User: The target is a DUF4286 family protein from Bacteroidota: MILYNVTISIDENSEEKWLSWMRETHIPDVLKTNCFLECTISRIKAEEEGGKTYAIMYTCESKEKMDHYQKTFSPALQNDHNKLFAGKFAAFRTFLEVIEKFDGAR

The starting design is a 71-residue minibinder: MLIIRLLSMEKDEEGIYTLIFEFEGEELEIEVNTDDKPVSNREVIRLAQRLLRAFLGFQGYYDEEFEPVNQ

Predicted complex (target, then binder):
């Protein structure tokens, strides 16, 4: 199992539009590829100037599906994002291999 | 004081910048996509530094400084 995390700093003036588009269009489109089991979007709590930073974490069940997504779907989906937000963000990507998952009681 | 250094900055044909920063022996790769719009190198660096500042602040680094960059 792989967690694909994207950390994005988005211009403060573009944040509202970006969140709406992420929630209503982009994340659903990524999930429609059937390469990911779920997505969590979180705000990183830090003092910031001019921007707001988010972590978008997709859960992928295998390296095979992760590679398939990156080859088949990622270029077009990133292009859609860039058409709207080019020059408004910086991104940093992390791939986490899940060693073990622990569930809390209830 | 944490000193952060820009090691490299490369742009591909699609207008995607890849920036490598170094601090405390670690390297971080940051991407800025300009979609071939006329975005200055200074603005690209500013966006990447903003992301780094937020990420390092989240990790508990509140007293950091970027090495000056001439472009």
């Amino acid at each position: 199992m792989i967690l694909y995390n994207v950390t994005i700093s988005i211009d403060e003036n573009s944040e509202e539009k970006w969140l709406s588009w992420m929630r209503e269009t982009h994340i659903p489109d990524v999930l429609k590829t059937n390469c990911f089991l779920e997505c969590t979007i979180s705000r990183i709590k830090a003092e910031e100037e001019g921007g707001k930073t988010y972590a978008i974490m997709y859960t992928c069940e295998s390296k095979e599906k992760m590679d398939h997504y990156q080859k088949t779907f990622s270029p077009a989906l990133q292009n859609d994002h860039n058409k709207l937000f080019a020059g408004k963000f910086a991104a940093f990507r992390t791939f986490l291999e899940v060693i073990e998952k622990f569930d809390g009681a209830r | 004081m944490l000193i952060i250094r820009l090691l490299s900055m490369e742009k591909d044909e699609e207008g995607i910048y890849t920036l490598i920063f170094e601090f405390e022996g670690e390297e971080l790769e940051i991407e800025v996509n300009t979609d071939d719009k006329p975005v200055s190198n200074r603005e690209v660096i500013r966006l990447a530094q903003r992301l780094l500042r937020a990420f390092l602040g989240f990790q508990g680094y509140y007293d950091e400084e970027f090495e000056p960059v001439n472009q």

Where do they meet?

Model: The site centres on target strand residues Thr7 to Asp11 and Phe89 to Arg93, with loop residues Ile44 to Gly50 and Ala86 to Lys88, and helical Asn82. The binder's third strand makes backbone hydrogen bonds to the target, and its first helix lies across the site. All structures and binding outcomes here are computed rather than measured.

User: As a first step, would L51I likely compromise the binder's hold?

Model: Yes, it likely would. Leu51, in the binder's helix, rests against target Thr7, Ser9 and Ala90 to Phe92. Isoleucine yields no reliable model of the complex, so a poor fit for its branch near the backbone is only an inference.

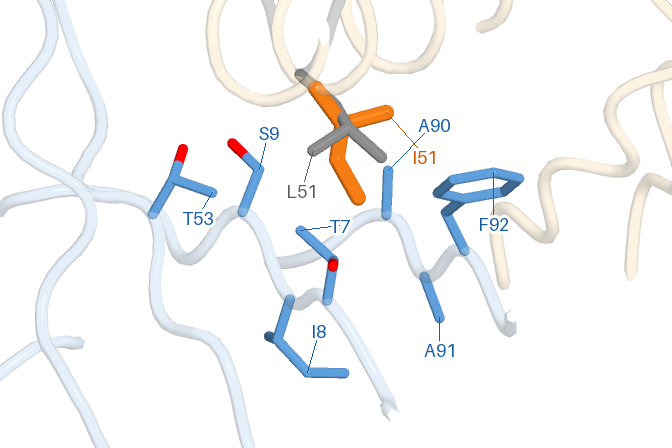
L51I is shown near target Thr7, Ser9 and Phe92, with the old side chain gray, the new one orange and target residues blue. Only one of the repeated predictions is pictured each time, with dashes for its possible hydrogen bonds; the description keeps to bonds found in a majority of the models.

User: Is L51A with F58S predicted to be the better binder?

Model: No, it is predicted comparable, so the start stays. Binder Ala51 only grazes target Ser9, Ala90 and Phe92, and binder Ser58 largely loses phenylalanine's contact with target Ile44. The contacts don't explain why the lost packing is tolerated.

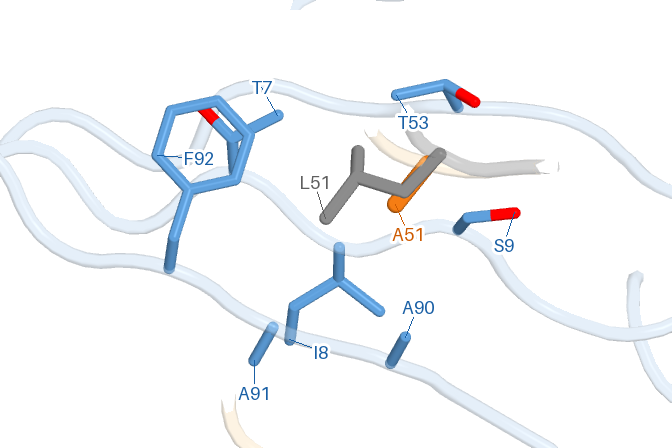
L51A is shown among target Ser9, Ala90 and Phe92.

User: Would you expect N33P to help engage the target?

Model: Yes, it should help greatly, and this becomes the best design so far. In the binder's third strand, proline keeps asparagine's contact with target Asn82 and backbone hydrogen bond to target Gly87, and also reaches target Phe89. Its nonpolar ring probably suits that aromatic neighbour and may stiffen the backbone.

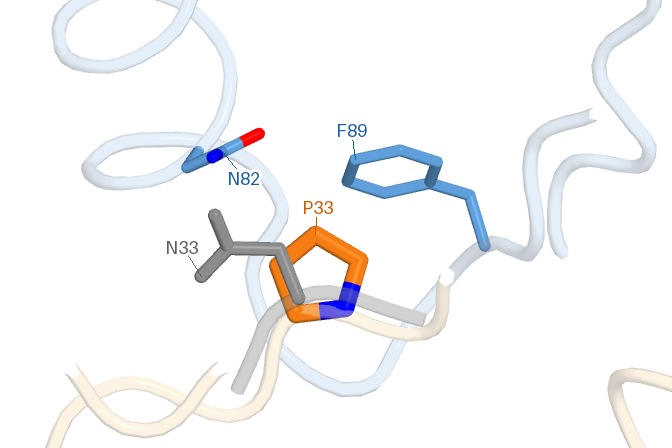
N33P is shown beside target Asn82 and Phe89.

User: Is E29Y better, worse or the same as the best design so far?

Model: It is predicted about the same, and is not kept. Either side chain at this strand position only brushes target Ala91 and Phe92.

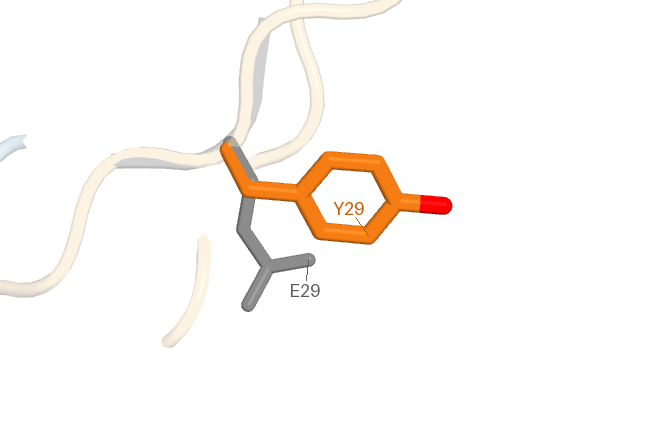
E29Y is shown, with no target residue close enough to draw.

User: Would P33R likely compromise the hold?

Model: Yes, a severe loss is predicted. The mutation removes the ring that sits against target Asn82 and Phe89, and no dependable arrangement emerges. A long, charged side chain probably suits this spot poorly.

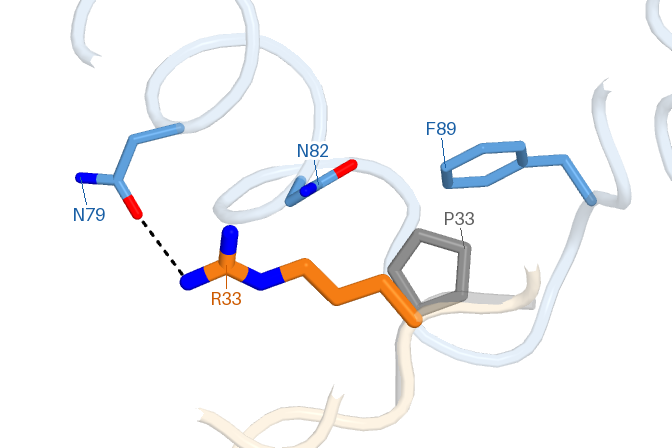
P33R is shown with target Asn79, Asn82 and Phe89.

User: Is E29M with L51Y predicted to bind better?

Model: No, it is predicted far worse, and the binder cannot be placed with confidence. Binder Glu29 has little contact to lose, whereas binder Leu51 nestles against the target's strands. Crowding by tyrosine is plausible, but this step doesn't separate the mutations.

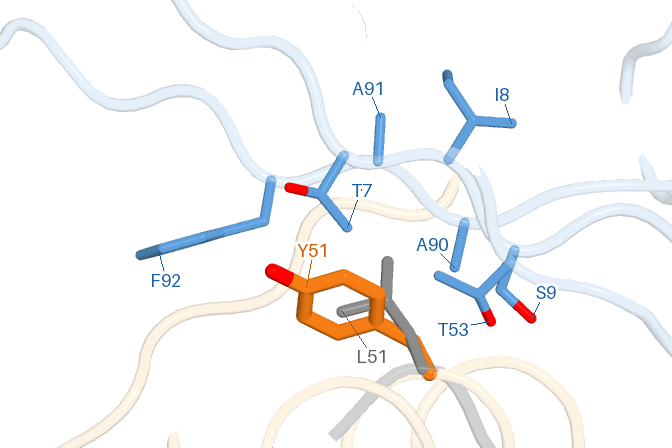
L51Y is shown against target Thr7 to Ser9 and Ala90 to Phe92.

User: Would you expect L47I with R50P to help?

Model: No, these helix mutations should hinder engagement. Binder Arg50 hydrogen-bonds to target Ser9 and Gly50 and forms a salt bridge with target Asp11. Proline merely leans on target Glu48 and Gly51, and may distort the helix. Binder Ile47 packs more closely than leucine against target Gly87 and Phe89, but the pair still loses.

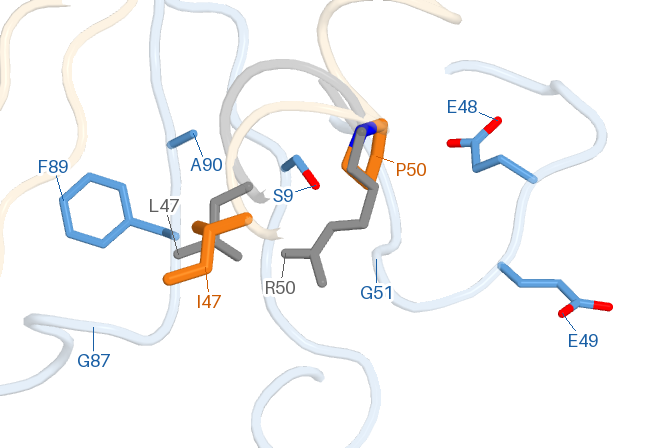
R50P and L47I are shown with target Ser9, Glu48, Gly51, Gly87 and Phe89.

User: Are L28Y, F55Y and G57Q together better, worse or the same?

Model: They are predicted better, and all three carry forward. Both tyrosines keep their predecessors' contact with target Phe92. In the binder's helix, Gln57 reaches target Ala46 and Glu47 and hydrogen-bonds to the latter's backbone, where glycine has no steady contact. That may contribute, though no mutation is isolated. Binder Arg50 meanwhile loses its bond to the target Ser9 backbone.

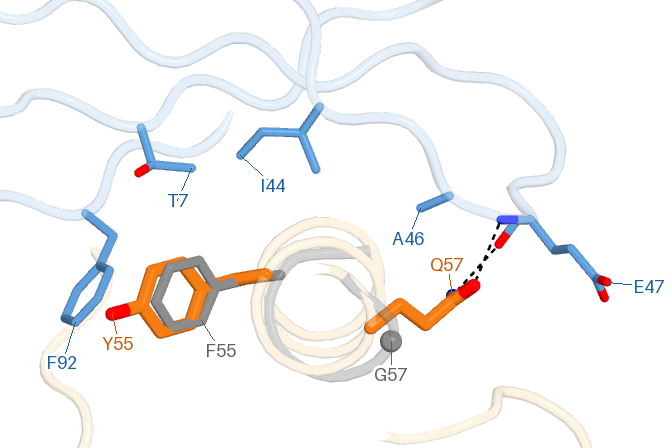
F55Y and G57Q are shown with target Ala46, Glu47 and Phe92.

User: Would F58S alone likely compromise the hold?

Model: That is unlikely; the predicted hold stays about the same. Serine still touches target Ile44 here, suggesting that the aromatic ring is dispensable. The binder keeps Phe58.

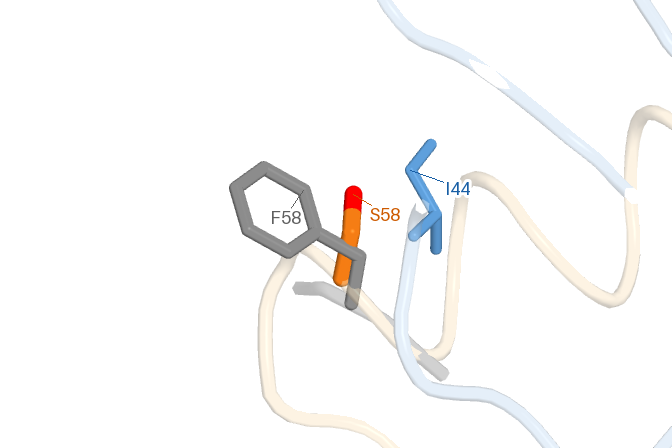
F58S is shown next to target Ile44.

User: Is D35G with E64I predicted to be the better binder?

Model: Yes, it is predicted better, and becomes the best design so far. Binder loop position 35 only skims target Ala86 either way. Glu64, in the binder's fourth strand, lies near the similarly negative target Glu47, while isoleucine makes no lasting contact. Relief of repulsion may help, and binder Arg50 regains its bond to the target Ser9 backbone, but the credit belongs to the pair.

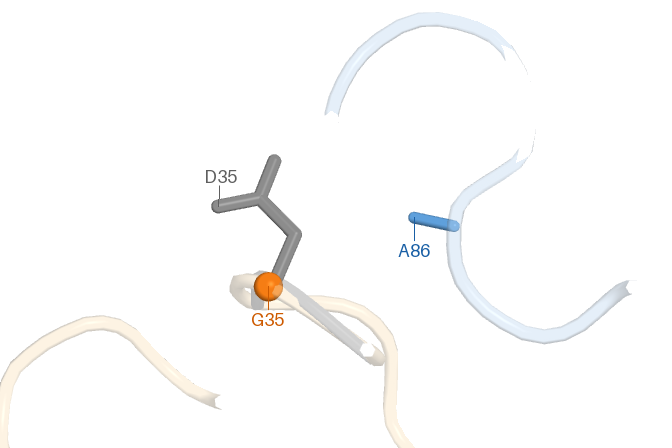
D35G is shown near target Ala86.

User: Would you expect V32L with R50T to help?

Model: No, they should hinder engagement badly. Binder Leu32 adds target Phe89 to valine's contact with target Ala90. Binder Thr50, however, keeps only a contact with target Gly51, and is probably too short to replace arginine's hydrogen bonds and salt bridge.

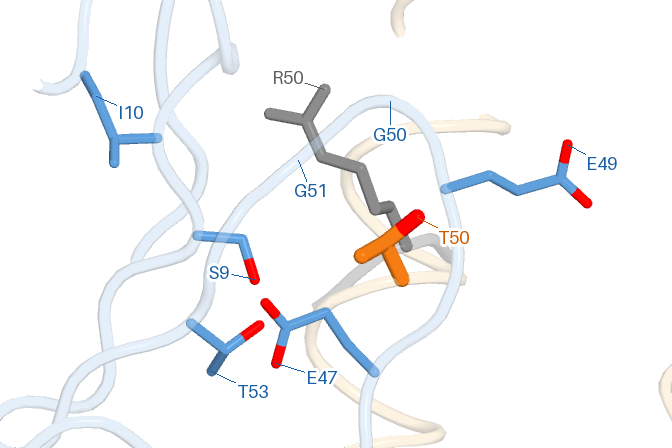
R50T is shown with target Ser9, Gly50 and Gly51.

User: Is the combination of E31R, L51K and F58H better, worse or the same?

Model: It is predicted far worse, with no trustworthy bound structure. Binder Glu31 pairs with target Arg93, which arginine could repel, and lysine brings charge into binder Leu51's packed position. Histidine replaces the ring beside target Ile44. Their separate effects are unknown.

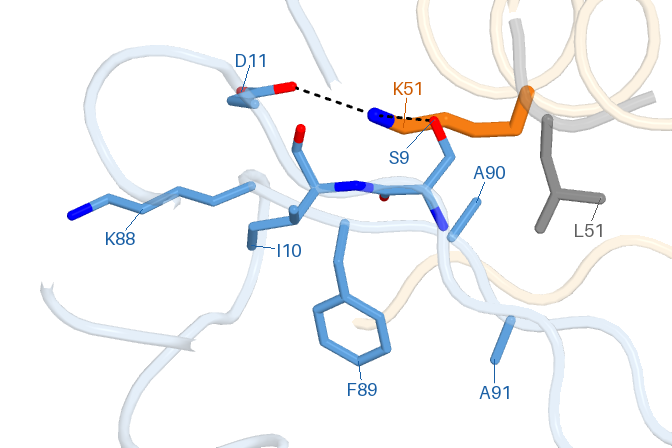
L51K is shown with target Ser9, Asp11 and Lys88 to Ala91.

User: Would E31P with R50E likely compromise the hold?

Model: Yes, the expected loss is large. Binder Pro31, lacking an amide hydrogen and a charge, loses the backbone bond to target Ala91 and the salt bridge to target Arg93. Binder Glu50 loses arginine's polar network. Binder Arg46 picks up a salt bridge with target Asp11, apparently without compensating.

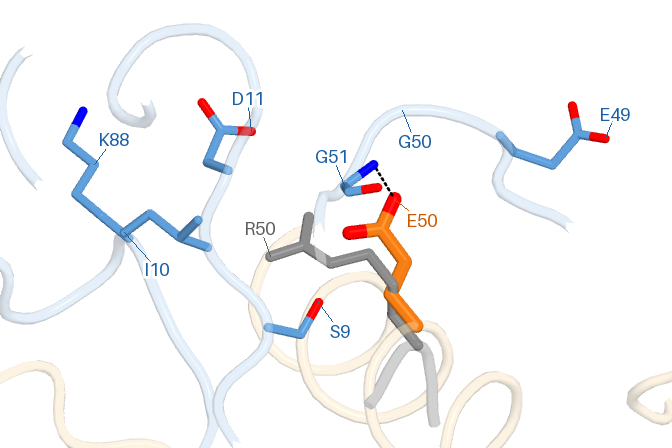
R50E is shown with target Ser9, Asp11 and Gly50.

User: Is Y55W predicted to bind better?

Model: No, it is predicted comparable, so the binder keeps Tyr55. The larger ring retains target Phe92 and adds target Thr7, while binder Lys37 comes near the like-charged target Lys88. Extra contact need not bring a net gain.

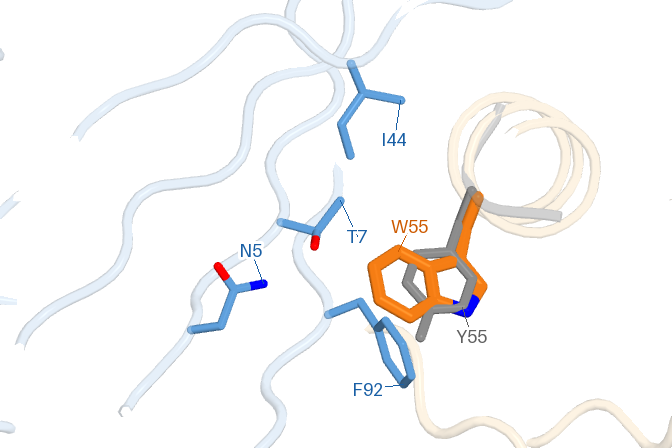
Y55W is shown with target Thr7, Ile44 and Phe92.

User: Would you expect I16N, E29Y and E31I to help?

Model: No, predicted engagement seems unaffected, and none is kept. Binder positions 16 and 29 remain at the fringe of the interface. Binder Ile31 loses the salt bridge to target Arg93 but keeps the backbone bond to target Ala91, suggesting that strand pairing matters more than charge here.

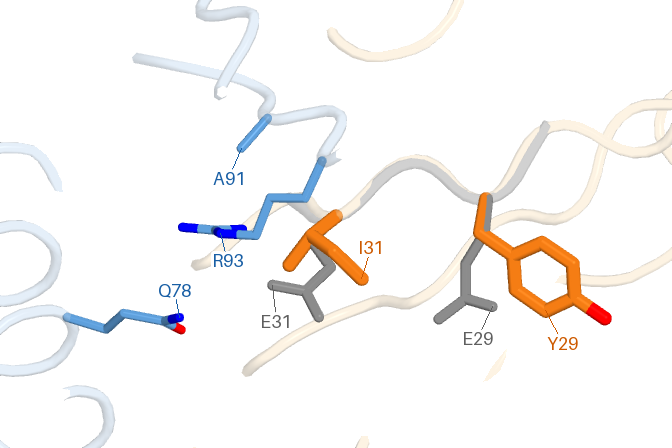
E31I and E29Y are shown with target Gln78, Ala91 and Arg93.

User: Is T34I better, worse or the same?

Model: It is predicted about the same, and is set aside. Both residues make only glancing contact from this binder loop with target Ala86 and Gly87.

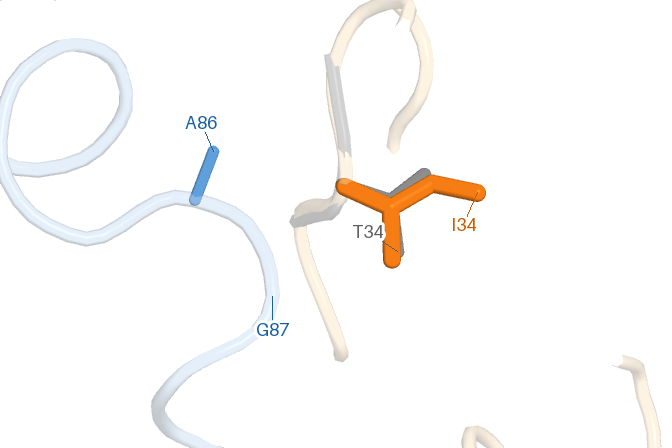
T34I is shown beside target Ala86 and Gly87.

User: Would K37E likely compromise the hold?

Model: Probably not; the modelled hold is about the same. Either residue lies against target Ala86, so charge seems unimportant at this loop position. The binder keeps Lys37.

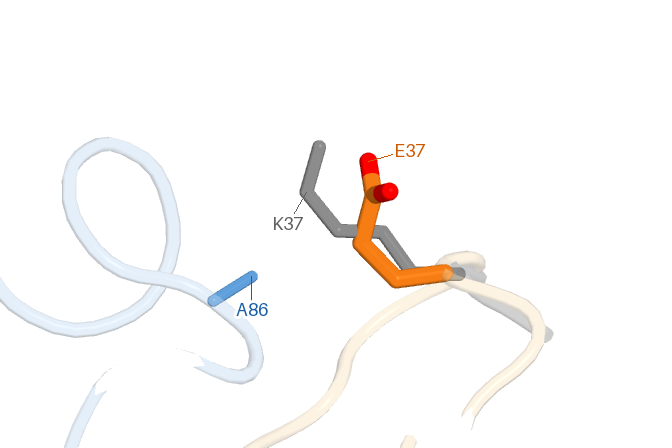
K37E is shown beside target Ala86.

User: Is the variant with I30F, E31D and R50Y predicted to be better?

Model: No, it is predicted far worse. Binder Phe30 still meets target Phe92, and binder Asp31 preserves glutamate's backbone bond and salt bridge. Binder Tyr50 trades arginine's polar network for hydrogen bonds to the backbone of target Glu47 and Gly51. Losing the charge pair with target Asp11 is a plausible cause, though not isolated.

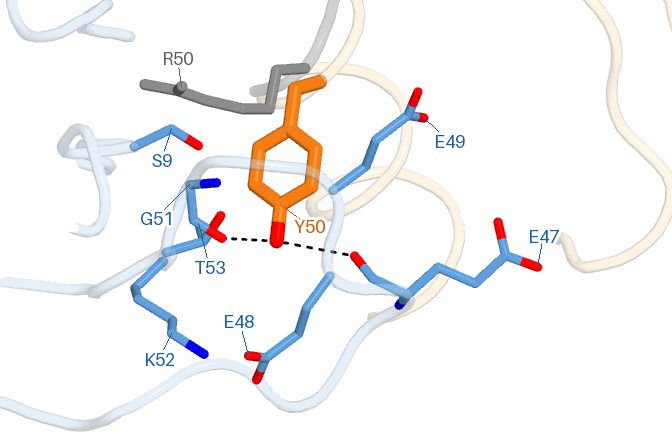
R50Y is shown with target Ser9, Glu47, Glu49 and Gly51.

User: Would you expect L51F to help?

Model: No, it should hinder engagement. Phenylalanine keeps target Thr7, Ser9 and Phe92 and gains target Thr53, but loses target Ile8, Ala90 and Ala91. Binder Ile30 also parts from target Phe92, suggesting that the ring displaces its neighbours.

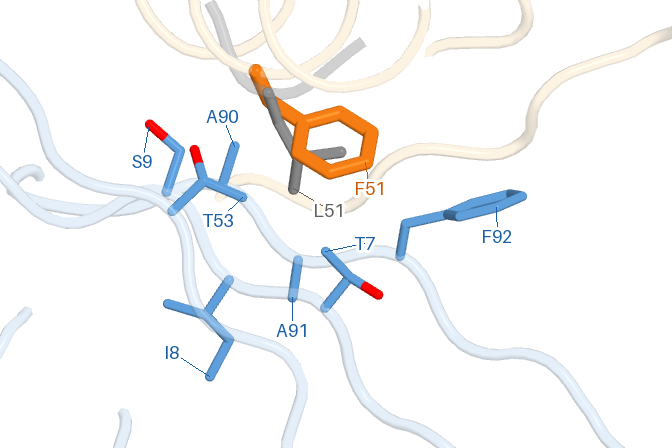
L51F is shown with target Thr7, Ser9, Thr53 and Phe92.

User: Which design is best overall?

Model: The one carrying L28Y, N33P, D35G, F55Y, G57Q and E64I, which has a confidently modelled interface and is predicted to bind far better than the start: MLIIRLLSMEKDEEGIYTLIFEFEGEEYEIEVPTGDKPVSNREVIRLAQRLLRAYLQFQGYYDIEFEPVNQ

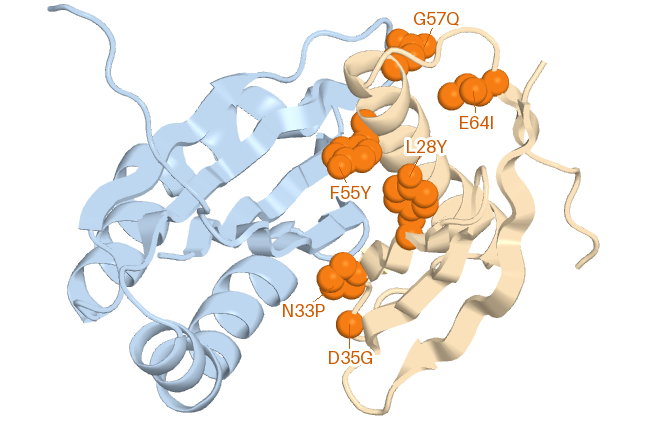
The final complex is shown with the target pale blue, the binder pale orange and side chains that differ from the start as orange spheres.

User: What does this target want from a binder?

Model: The predictions favor a binder strand bonded to the backbone of target Ala91 and Gly87, with proline at position 33 against target Asn82 and Phe89. In the binder's helix, they favor arginine at 50 for target Ser9, Asp11 and Gly50; every replacement fares worse, though always alongside other mutations. Leucine at 51 suits the target's strands, and alanine is tolerated in one pairing.

They also favor nonpolar or aromatic side chains at binder positions 28, 30 and 55 around target Phe92 and, more tentatively, glutamine at 57 and no negative charge at 64 near target Glu47. Binder positions 29, 34, 37 and 58 appear permissive. The predictions argue against arginine at 33 and isoleucine or phenylalanine at 51 and, from combined mutations only, against tyrosine or lysine at 51 and proline or arginine at 31.